Side-chain replacements in a minibinder against a DUF3617 protein

The target is a DUF3617 domain-containing protein from Sphingopyxis.

Target sequence: MEPGIWTSKREVVKILFPEEIAPEYEKQFKALLETDPDPEDCIAPEVAAKPDVKLFDPGHESGCTIGSFKMNGGRISGYLNCKIAGDPNGNLQATIRGTYTRTSMEFDNVVTMQTSQGMVRFRSHETQKWLRGPACSAG

Starting binder sequence: MDEEERFVILFAALVAAVYRIFRGRGSRRSRRLKERLKEELRRRLAKTKSPRVRRFLERLIRYLEQ

All structures and outcomes here are a model's predictions, plausible but untested by experiment.

1. How does the starting design respond to R to W at position 23, in a binder loop? The variant is inferior by the score, so the starting design remains the current lead. Binder R23 forms a salt bridge with target E61, while tryptophan has no reliable placement. Losing the charge pair may explain the result.

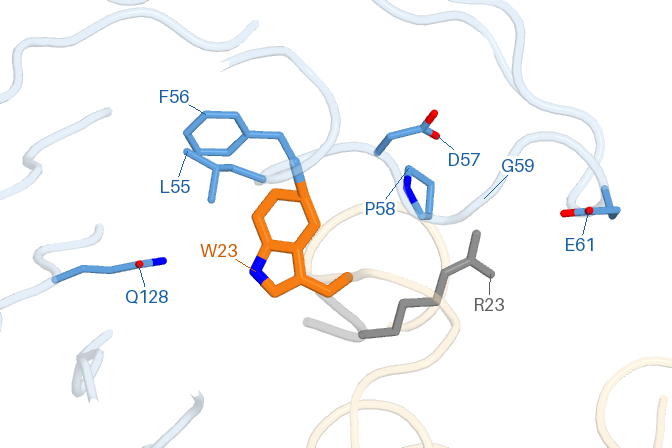
R to W at position 23, with the old side chain gray, the new one orange and target residues, including P58 and E61, blue. Here and below, any dashes link polar atoms that lie close in one sampled model; the discussion ignores those that don't recur across predictions.

2. What follows from V to Y at position 18, in the binder's first helix? By the score, the result is far inferior to the current lead. Valine rests against target L32 and L33, but tyrosine's position is uncertain. This hydrophobic patch probably suits a compact side chain.

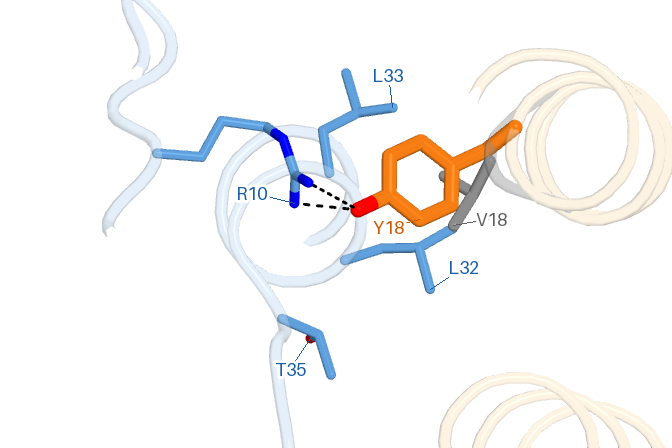
V to Y at position 18, with target R10, L32, L33 and T35.

3. How does L to F at position 10, also in the first helix, compare? It is inferior by the score. The ring keeps target Q117 but trades F29 for P18, G118 and V120. Some contacts form elsewhere, while binder V18 leaves target L32, and binder R25 and R29 lose hydrogen bonds to the target backbone. The extra bulk may shift how the binder sits.

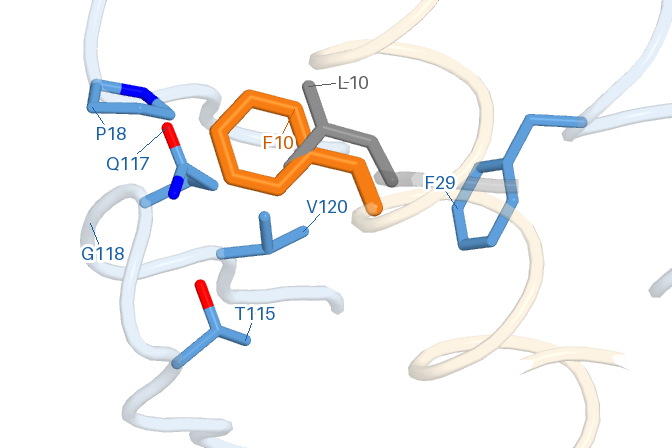
L to F at position 10, with target P18, F29, Q117 and V120.

4. What does L to E at position 33, in the second helix, do? It makes the design inferior by the score. Leucine lies against target P37, whereas glutamate only grazes T35 and P37. Binder R25 and R28 also lose hydrogen bonds to the target backbone. A carboxylate is probably a poor partner for a proline flanked by aspartates.

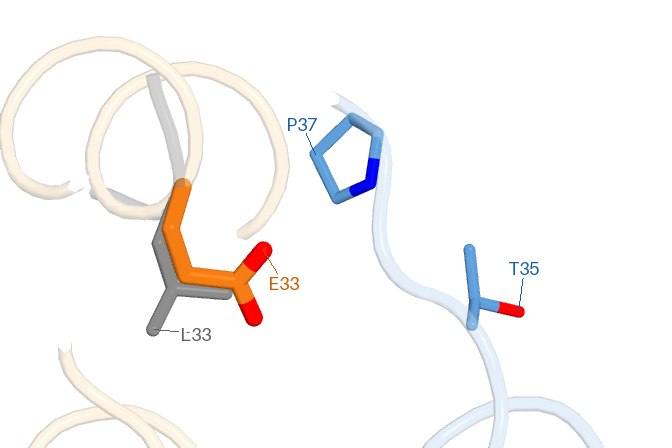
L to E at position 33, with target T35 and P37.

5. Where does R to K at position 23 leave the design? It is about level by the score, and the current lead stays. Lysine gives up the salt bridge to target E61 and only brushes D57 and G59. Its retained positive charge, or new contacts such as a hydrogen bond from the binder's R25 backbone to target D41, may compensate.

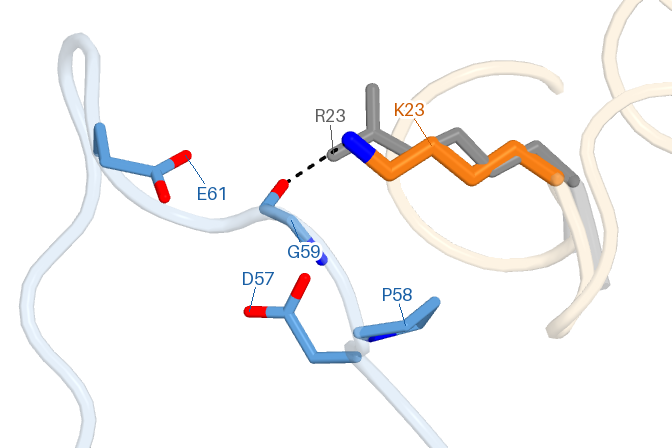
R to K at position 23, with target D57, G59 and E61.

6. And R to L at position 23? This replacement is inferior by the score. Leucine cannot form the salt bridge with target E61, and its placement is unclear. Since tryptophan also falls short and lysine is tolerated, positive charge seems to matter more here than that particular bridge.

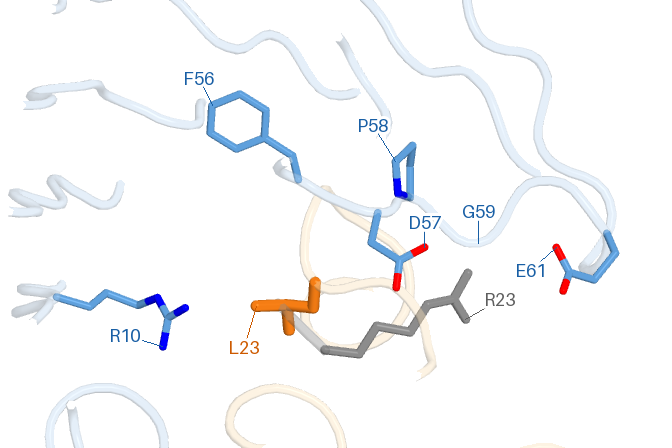
R to L at position 23, with target D57, P58 and E61.

7. What comes of F to L at position 22, in the same loop? The design is far inferior by the score. Phenylalanine sits against target R10 and F122, while leucine takes no well-defined position. An aromatic face can interact favorably with both arginine and another ring, which hydrophobicity alone apparently does not replace.

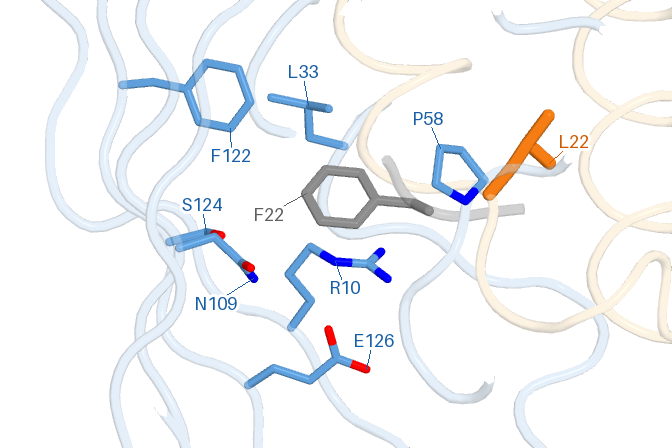
F to L at position 22, with target R10 and F122.

8. How does R to H at position 36, in the second helix, fare? It is superior by the score and becomes the current lead. Both side chains touch target T35 and P37. Elsewhere, the binder's R25 backbone gains a hydrogen bond to target D41, and binder R28 loses one to the backbone of target E40. These contacts do not clearly explain the gain.

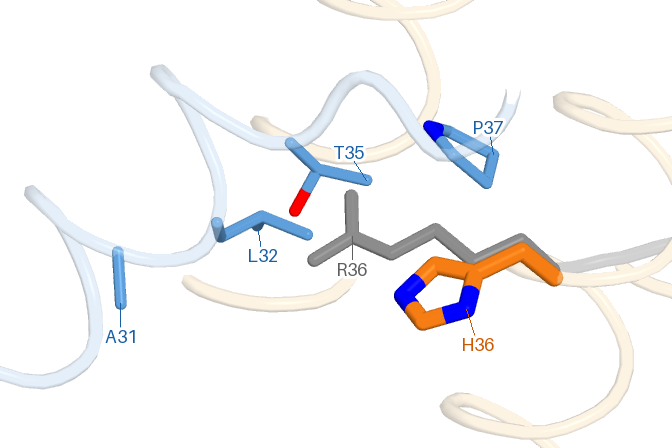
R to H at position 36, with target T35 and P37.

9. What is the effect of E to F at position 3, early in the first helix? The two designs are comparable by the score, so E3 stays in the binder. Either residue leans on target Y25. That such different side chains perform alike suggests this contact is not very selective.

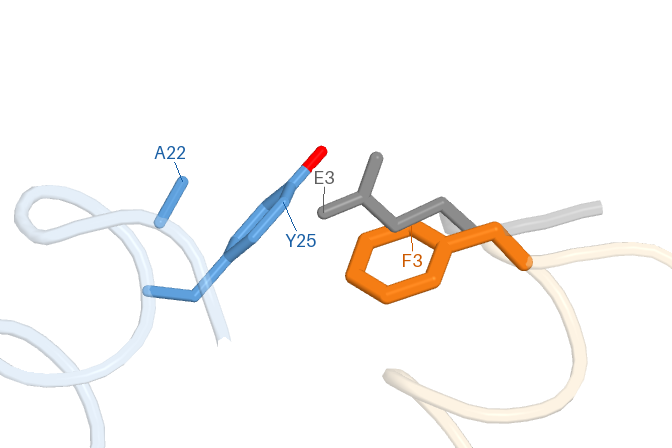
E to F at position 3, with target A22 and Y25.

10. What happens with R to A at position 29, in the second helix? By the score, it is inferior to the current lead. Arginine forms salt bridges with target D36 and D41 and hydrogen bonds with S8 and the D38 backbone. Alanine scarcely reaches target D38 and D41. A new backbone hydrogen bond from binder G26 to target D41 apparently cannot offset the lost network.

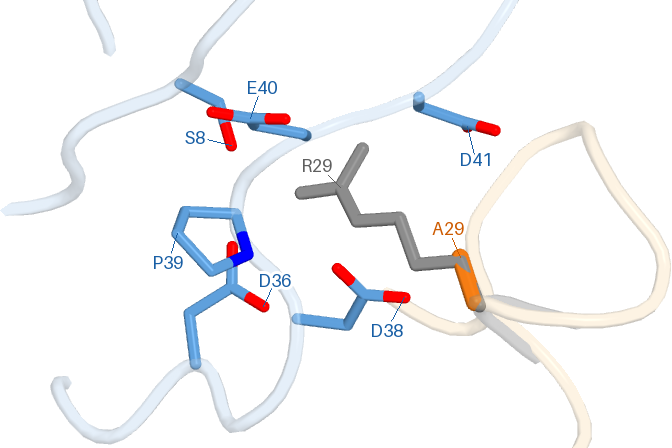
R to A at position 29, with target S8, D36, D38 and D41.

11. How does the design take R to Y at position 25, in the loop? It comes out far inferior by the score. Arginine pairs with target D41, lies along I43 and L55, and donates hydrogen bonds to Q128 and the L55 backbone. Tyrosine keeps the bond from its own backbone to target D41 but rests on V47 and K54. The missing charge and side-chain hydrogen bonds are the likely cost.

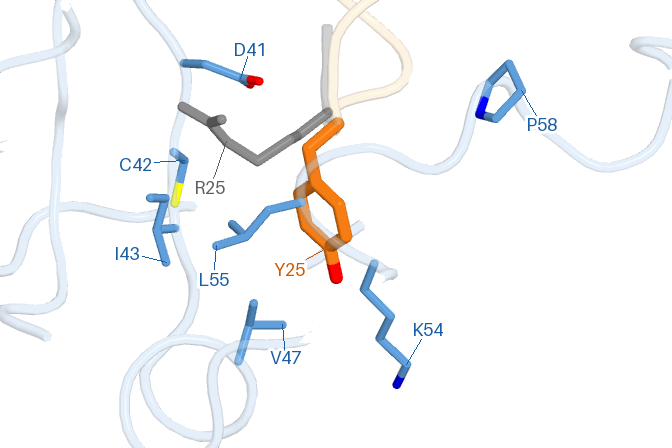
R to Y at position 25, with target D41, I43, V47, K54 and L55.

12. What about R to M at position 29? This trial is far inferior by the score. Methionine is long but neutral, so it cannot reproduce the salt bridges to target D36 and D41, and its placement is unresolved. It may fare worse than alanine because it also brings nonpolar bulk to an acidic site.

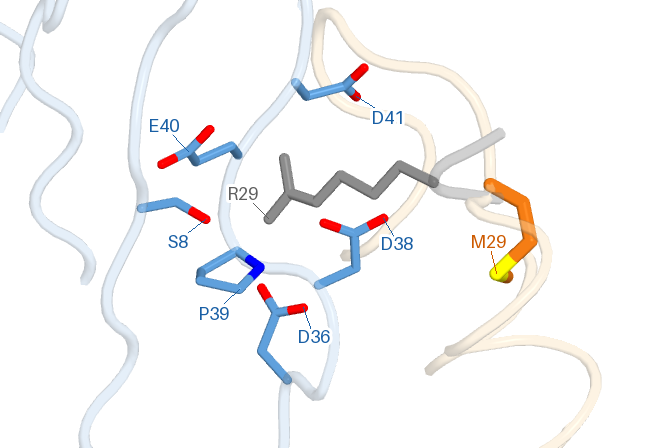
R to M at position 29, with target S8, D36, D38 and D41.

13. What results from L to A at position 14, in the first helix? The variant is superior by the score and takes over as the current lead. Leucine touches target F29, L33 and M113, of which alanine keeps only F29. Binder L10 and F11 leave target F29, and binder L10 gains target P18, T115 and V120. Removing bulk may let the helix settle more favorably.

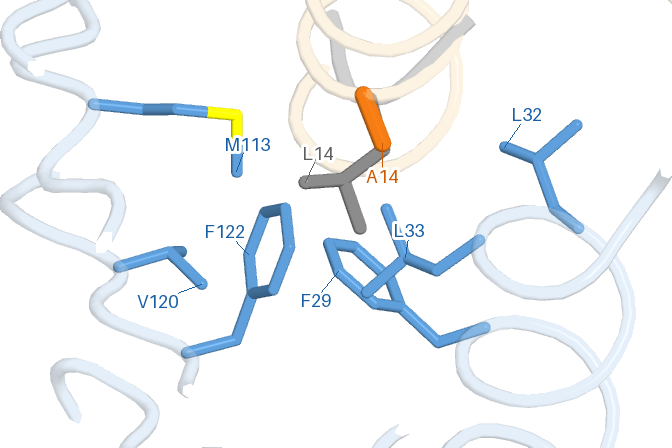
L to A at position 14, with target F29, L33 and M113.

14. How does I to A at position 21, at the end of that helix, turn out? By the score, it is far inferior to the current lead. Isoleucine reaches target L92 and V111, whereas alanine makes no consistent contact. The shorter side chain probably leaves this hydrophobic patch on the target's strands unfilled.

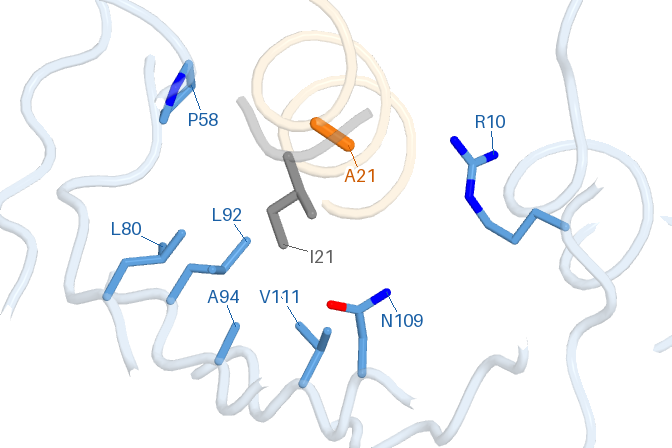
I to A at position 21, with target L80, L92 and V111.

15. What does the neighboring replacement, R to A at position 20, bring? It proves superior by the score and is carried forward. Arginine contacts target S62 and C64, with a hydrogen bond to the S62 backbone, while alanine only skims P58, C64 and C82. Binder Y63 gains a hydrogen bond to the backbone of target E61. Accommodating arginine here may cost more than its contacts return.

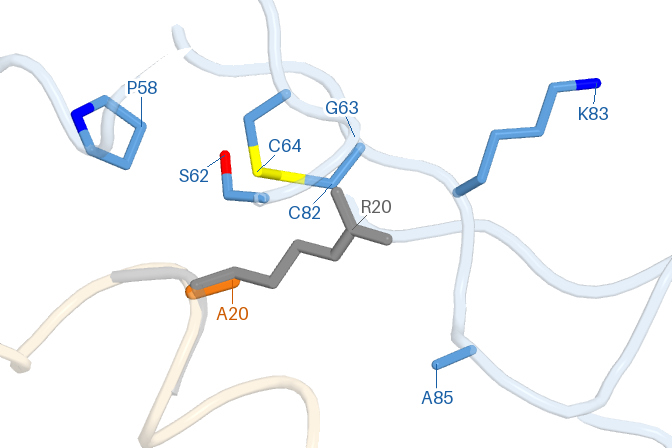
R to A at position 20, with target P58, S62, C64 and C82.

16. How does V to R at position 18 compare with the current lead? It is far inferior by the score. Arginine keeps contact with target L33 and adds hydrogen bonds to the L32 and T35 backbones, but brings its positive charge near target R10. Repulsion probably contributes, though the result with neutral tyrosine suggests that size matters too.

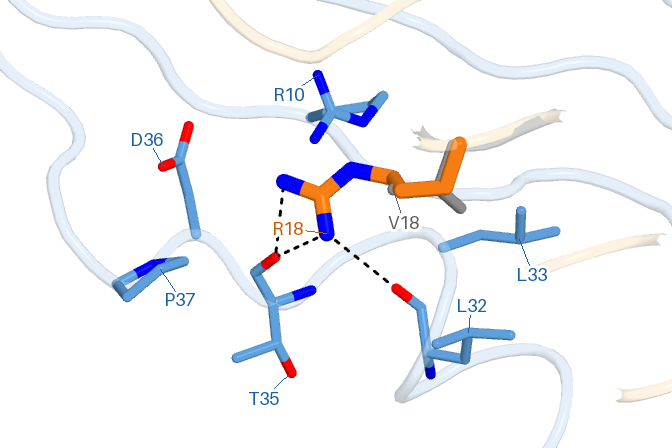
V to R at position 18, with target R10, L32, L33 and T35.

The best design overall combines R to H at position 36, L to A at position 14 and R to A at position 20. It is far superior to the start by the score, and its interface is confidently predicted.

Final binder sequence: MDEEERFVILFAAAVAAVYAIFRGRGSRRSRRLKEHLKEELRRRLAKTKSPRVRRFLERLIRYLEQ

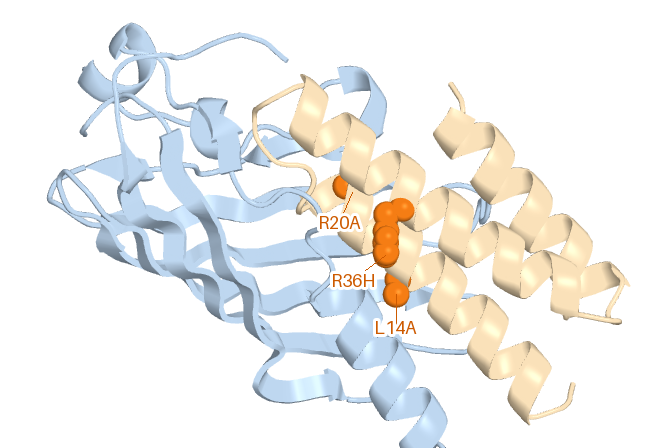
The final complex, with the target pale blue, the binder pale orange and the replaced side chains as orange spheres.

Against this target, the predictions favor an interface carried by positive charges alongside well-fitted hydrophobic residues. They favor arginine at binder positions 25 and 29, where both pair with target D41 and the latter also with D36, and arginine or lysine at position 23. The hydrophobic positions call for a compact residue at 18 against target L32 and L33, a larger aliphatic one at 21 against target L92 and V111, and an aromatic ring at 22 against target R10 and F122.

The predictions also prefer leucine at binder positions 10 and 33, alanine at 14 and 20, and histidine at 36, while position 3 accepts either residue tried. They argue against neutral residues at 23, 25 or 29, added bulk at 10 or 18, smaller side chains at 21 or 22, and negative charge at 33.